The starting design is an antibody Fv set against the strands and adjoining loops of ribonuclease P protein component 1 from Euryarchaeota. All structures and binding changes here are computational predictions rather than observations.

Target: MFRGSHRGRVNRKNIIWHELIGLRVRVVGSTHPGFVGIEGYIVDETRNTLVIVGEKVWRVPKNVCIFEFETEDGTKIKIPGERLVGRPEMRLKKRWRK

Starting design: VH: QVQLVQSGAEVKKPGASVKVSCKASGYTSDSYLIHWVRQAPGQRLEWMGWILPALGYTRYSQKFQDRVTITRDTSTTTAYMELSSLRSEDTAVYYCALQLVALGRFALEIWGQGTMVTVSS VL: DIVMTQSPDSLAVSLGERATINCKSSQSLGSGKRGGRRLAWYQQKPGQPPNLLIYWASSRASGVPDRFSGSGSGTDFTLTISSLQAEDVAVYYCHQNNGRTATFGGGTKVEIK

Here is the predicted structure of the unmutated complex.
């Protein structure tokens, strides 16, 4: 199911078009080992990075990481960060072409 | 022990701006947000926005976004809220409050003492 | 924008009796066991800043007496004071924070009857 605003529950199908700020996240894989294990809440998002606040404040590149998000109901969703490049509004513009 | 200490009361004329400060002390981590919340006399709390002082990122209430600017000075662990084009209805107590993001509570854990801003002719 | 609506606006309750305050959000704040993780309650006494009372809809903040309890999920939330004490005279606010923006309810003034 595809939604324009994605105001509902985050799931595997809609997360790449969902607003990421406020979600809990963990880096479960990366080409840069130093990023693995970073976790916390997303406070800001740029085209290419996530700002994650947990034990520390991290700016993490999307395209070199695999992220595990936690949904509202506690379900874990793993998404390659390359699929998250761009802001949600720009990702929404592209979904019908991909 | 974490405290938020705010600047003193201000009296302003309509059309002016006010800049209220909020100094965080007793906290060594930078993993927090500073929120700004106001309360007109006898009225409800109104959320104005927040800043992530570590990187300067902000978010604003839609109601205030055209008139409010939230900034910080990392060397003094101080956040600022500036409200421009003041009107009499901006007369209120302005609070800063701290969210400890890592706890995942999304709650305002610690509050400043408040700053009274009076806007009158 | 998420609108938070509290009821009643004011409430007079006898000492030792139960006070019940309702808060309704214009959008679901989640469902199930985790359905209130973005909802908090604050107590504000005259001339003082608000003080955190409940987080995650039902978890008491440090130092908050057992007589305060919170419940609810989705759009409907409740704060209960099981046995009202004199020091509980205050205005109570519900609050949602979705990690982007936050909204307070209109407040409920609790008085001794």

Numbering is sequential along each chain. Binder residues are marked heavy or light, and the others belong to the target.

In CDR-H2, heavy W50, L52, A54 and L55 cover a hydrophobic patch of V43, V51, V53 and V57, with heavy Y57 alongside. Heavy F106 rests against Y41, and heavy S31 hydrogen-bonds to the backbone of G54 and E55. Light R34 forms a salt bridge with E70, while light R38 and light R100 hydrogen-bond to the backbone of G22 and I21, respectively.

Each candidate makes one swap in the template, the best design so far, and is compared with it.

## Heavy F106L

What happens with heavy F106L in CDR-H3?

Result: Predicted affinity is much lower. The phenylalanine lies against Y41, whereas the leucine meets E19 in a different binding pose. Contact between the aromatic rings may help hold the original orientation.

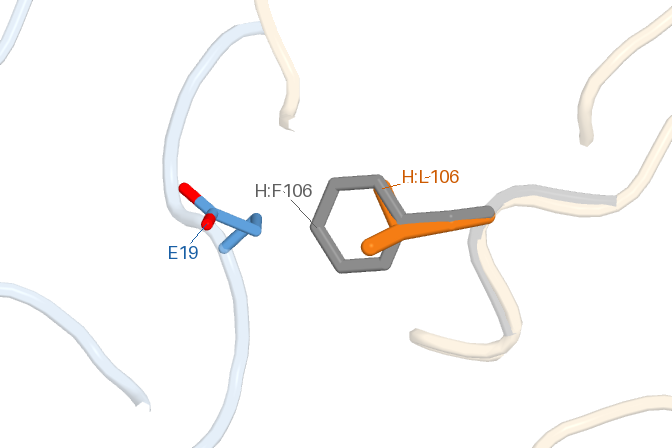
Heavy F106L near E19, with the old binder laid onto the new pose, the old side chain gray, the new one orange and target residues blue. The close-ups each come from a single predicted structure, whose polar contacts are dashed; the text counts only contacts that most of the models share.

## Heavy Y57W

How does heavy Y57W in CDR-H2 fare?

Result: The predicted effect is strongly negative. Tryptophan keeps the tyrosine's contacts with D44 and V51 and adds T46, but loses the hydrogen bond to R59. That loss may contribute, or the larger ring may fit this spot poorly.

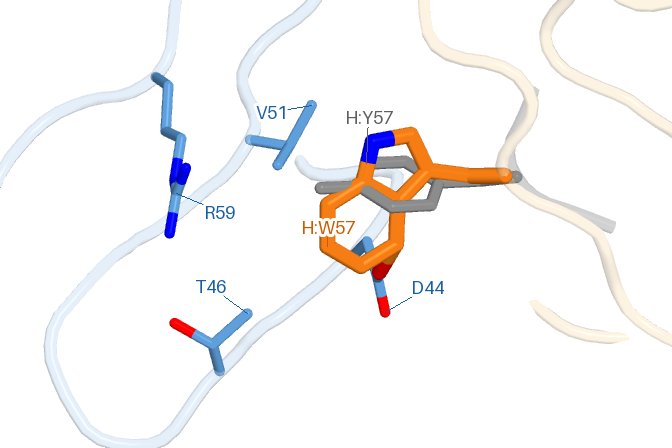
Heavy Y57W with target D44, T46, V51 and R59.

## Light G99S

What does light G99S do in CDR-L3?

Result: Predicted affinity is far lower. The glycine only grazes I21 and G22, and with serine the complex cannot be placed reliably, so contacts offer no explanation. One possibility is that a hydroxyl is costly to bury here.

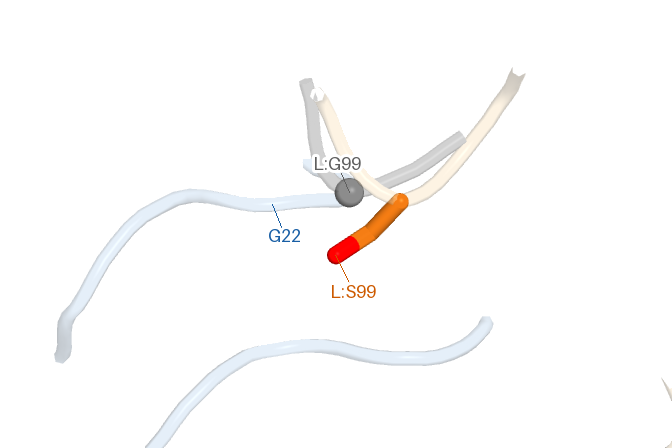
Light G99S near G22, with the variant laid onto the earlier pose.

## Heavy L55Y

What follows from heavy L55Y in CDR-H2?

Result: This swap has a large negative predicted effect. Leucine sits against V51 and V57, a natural match of aliphatic side chains. The tyrosine candidate has no dependable pose, so crowding by its ring is only a guess.

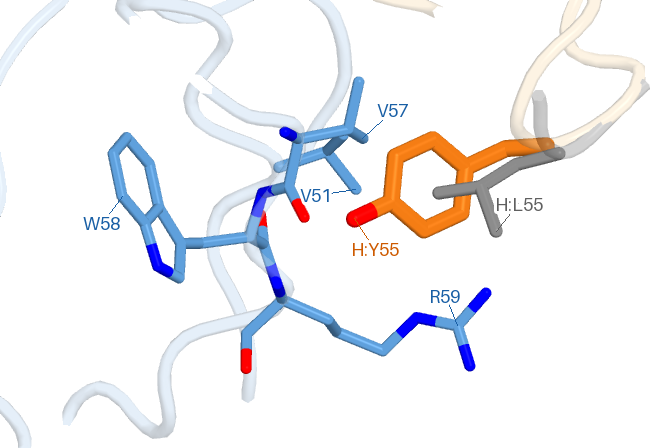
Heavy L55Y laid onto the earlier pose, with V51, V57, W58 and R59.

## Light R38L

How does light R38L in CDR-L1 compare?

Result: Predicted affinity is lower. Arginine donates a hydrogen bond to the G22 backbone, which a leucine side chain cannot do, and the replacement merely brushes E72. Heavy F106 gains contact with G22, apparently too little to compensate.

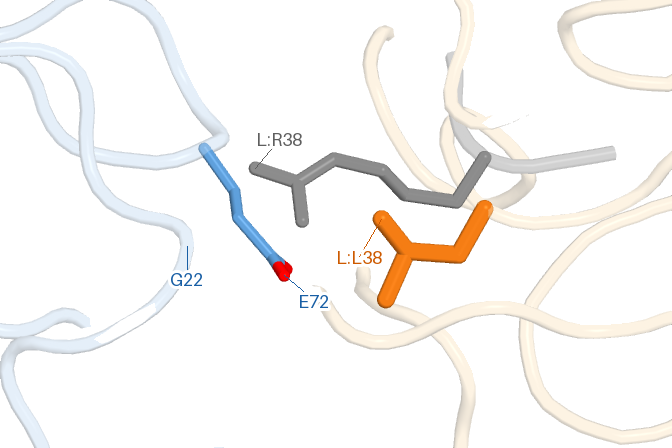
Light R38L with target G22 and E72.

## Heavy G104Y

What is the effect of heavy G104Y in CDR-H3?

Result: The predicted effect is negative. Where glycine skims Y41, tyrosine reaches R24 and G40, and heavy Q99 gains a hydrogen bond to Y41. However, heavy A102 loses G54. The ring may disturb a loop shape that glycine's flexibility allows, outweighing the added contacts.

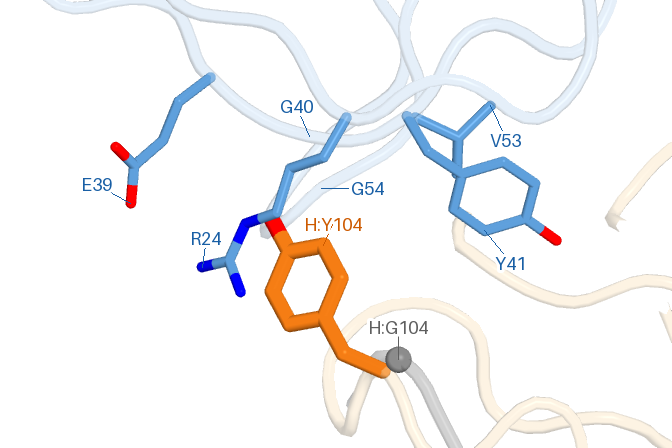
Heavy G104Y with R24, E39, G40, Y41, V53 and G54.

## Light G99L

How does the design respond to light G99L in CDR-L3?

Result: Predicted affinity is higher, and this candidate becomes the template. Glycine hardly reaches the target, while leucine settles against G22 and V43. It probably fills spare room with nonpolar surface, a benefit that survives heavy L55 losing contact with V51.

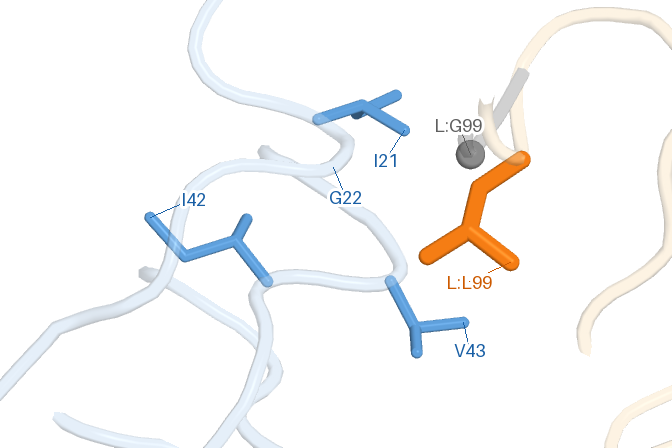
Light G99L with I21, G22, I42 and V43.

## Light G30S

With light L99 in place, what does light G30S do in CDR-L1?

Result: The predicted effect is neutral, so the template stays. Both glycine and serine make only glancing contact with E72. Light R34 loses its contact with D73 at no evident cost.

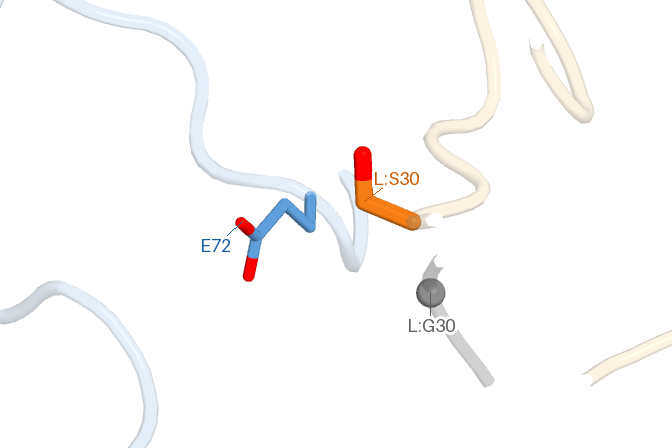
Light G30S beside target E72.

## Light L29Y

What comes of light L29Y in CDR-L1?

Result: Predicted affinity is essentially unchanged, and the swap is not kept. Leucine just brushes E72, and tyrosine makes no consistent contact with the target. This side chain seems too peripheral for added bulk to matter.

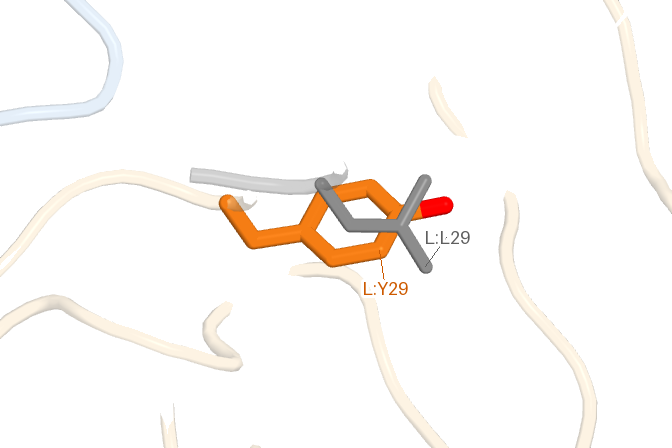
Light L29Y, with no target residue close enough to draw.

## Light L99T

How does light L99T in CDR-L3 perform?

Result: The predicted effect is sharply negative. The pose shifts, and threonine meets E19 and I21 in place of the leucine's G22 and V43. Light R34 loses its salt bridge with E70 and its contacts with E72 and D73. As with serine, a small hydroxyl-bearing side chain appears ill suited here.

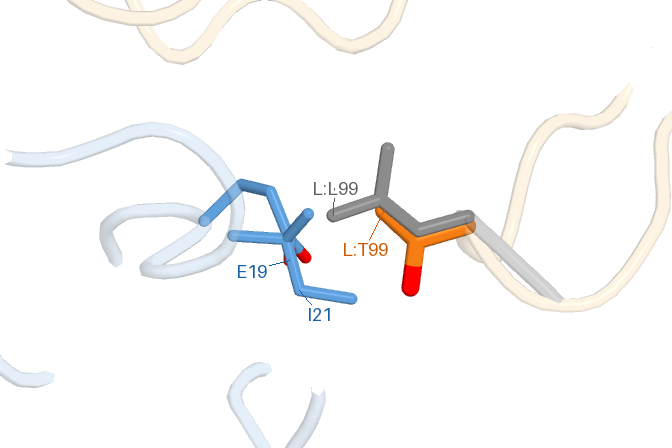
Light L99T with E19 and I21, the old binder laid onto the new pose.

## Light L99Q

What happens with light L99Q at the same position?

Result: Predicted affinity comes out lower. Glutamine trades the leucine's nonpolar contacts for a hydrogen bond to the I42 backbone. Heavy L55 regains V51, but heavy V101 loses Y41, and light R34 loses E72 and the E70 salt bridge. Even with a bonding partner, a polar group seems a poor substitute.

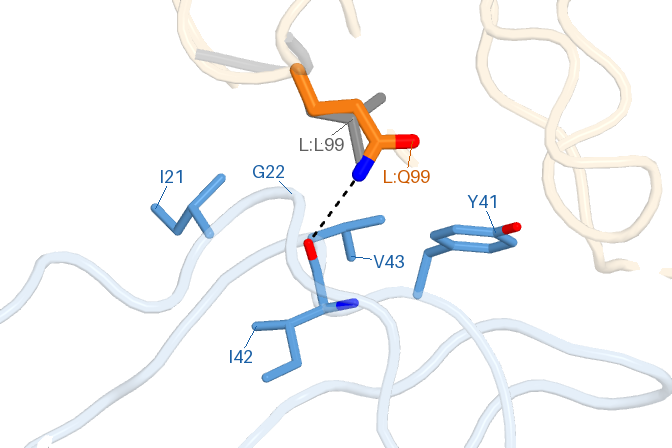
Light L99Q with I21, G22, Y41, I42 and V43.

## Light L99V

Where does light L99V leave the design?

Result: The predicted effect is negligible, and leucine stays. Valine retains G22 and V43 and also touches I21. It has nearly the shape of threonine, with a methyl in place of the hydroxyl, which suggests that nonpolar character matters more here than exact size.

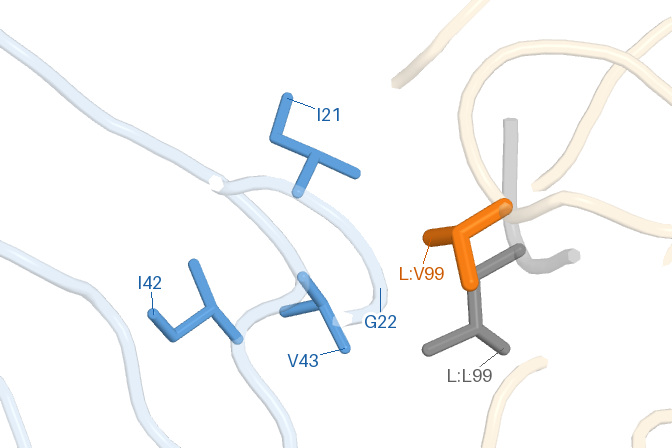
Light L99V with I21, G22, I42 and V43.

## Heavy F106I

What does heavy F106I do in CDR-H3?

Result: Predicted affinity is considerably lower. Isoleucine still touches Y41, which also gains contact with light L99 and a hydrogen bond from the heavy G104 backbone. Meanwhile heavy V101 loses Y41, heavy A102 loses G54 and light R34 loses E72. Together with the leucine candidate, this suggests that the flat ring supports the surrounding fit in a way aliphatic side chains do not.

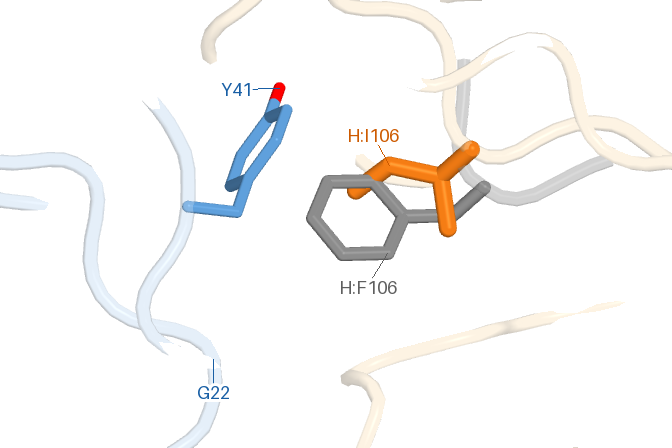
Heavy F106I with target G22 and Y41.

## Light L29K

How does light L29K in CDR-L1 turn out?

Result: Predicted affinity stays about level, leaving the template as it is. Lysine, like leucine, only grazes E72, and light R34 loses its contact with that residue. No salt bridge appears for the lysine, so a positive charge near the acidic loop is apparently not enough.

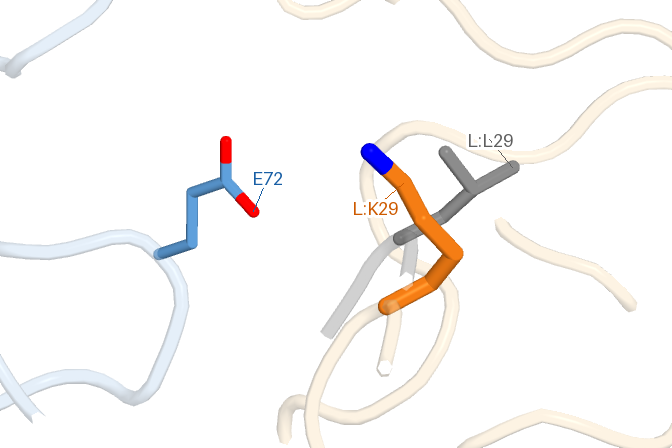
Light L29K beside target E72.

## Heavy Y57T

What follows from heavy Y57T in CDR-H2?

Result: The predicted effect is positive, and the swap is kept. In the template, tyrosine touches V51 and R59 and hydrogen-bonds to the latter, whereas threonine rests against D44. Heavy L55 recovers V51, although light L99 loses V43.

The R59 bond is therefore dispensable in this template, and its loss alone is unlikely to explain the tryptophan result. Size fits both outcomes better: a smaller residue may let CDR-H2 settle onto the valine patch.

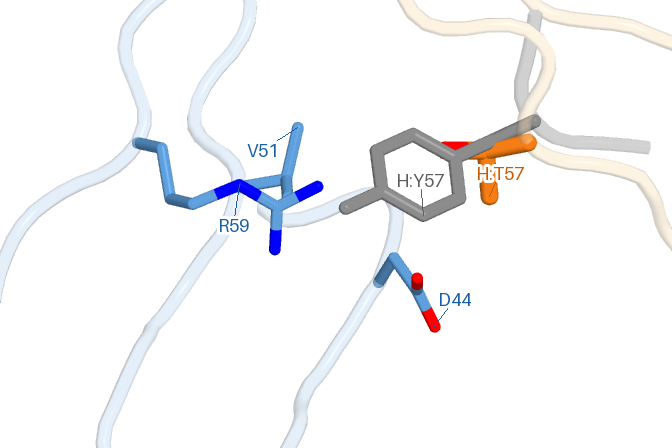
Heavy Y57T with D44, V51 and R59.

## The final design

The best design carries light G99L and heavy Y57T. Its predicted affinity is much higher than that of the start, and its interface is modelled with confidence.

Final design: VH: QVQLVQSGAEVKKPGASVKVSCKASGYTSDSYLIHWVRQAPGQRLEWMGWILPALGTTRYSQKFQDRVTITRDTSTTTAYMELSSLRSEDTAVYYCALQLVALGRFALEIWGQGTMVTVSS VL: DIVMTQSPDSLAVSLGERATINCKSSQSLGSGKRGGRRLAWYQQKPGQPPNLLIYWASSRASGVPDRFSGSGSGTDFTLTISSLQAEDVAVYYCHQNNLRTATFGGGTKVEIK

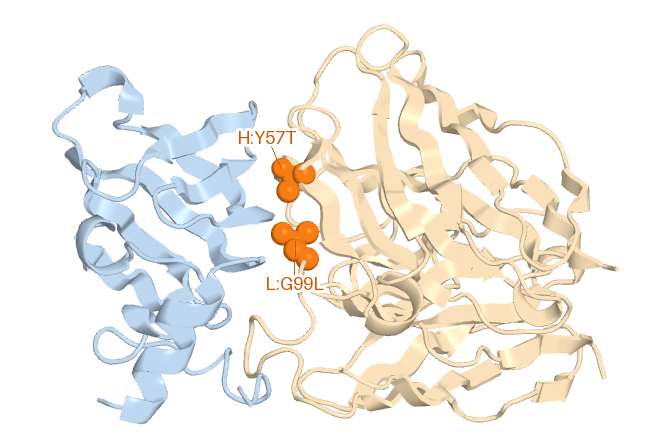
The final complex, with the target pale blue, the binder pale orange and side chains that differ from the start as orange spheres.

## What this target wants

The predictions favor nonpolar cover for the strand valines, supplied by heavy W50, L52, A54, L55 and V101. Of these, only heavy L55 is tested, and leucine is strongly preferred to tyrosine. Next to D44, heavy 57 does best with compact threonine. Against Y41, heavy 106 favors phenylalanine over leucine or isoleucine, and nearby heavy 104 favors glycine over tyrosine. By G22, light 99 favors leucine or valine.

Polar contacts complete the modelled interface. Light R38 bonds to the G22 backbone and, in the final design, forms a salt bridge with E72, and arginine is preferred to leucine there. Light R34 pairs with E70, while light R100 and heavy S31 bond to target backbone, though no swap tests these residues directly. Changes at light 29 and 30 make little predicted difference.

The predictions argue against polar side chains at light 99, added bulk at heavy 55, 57 or 104, and giving up the ring of heavy F106 or the arginine at light 38.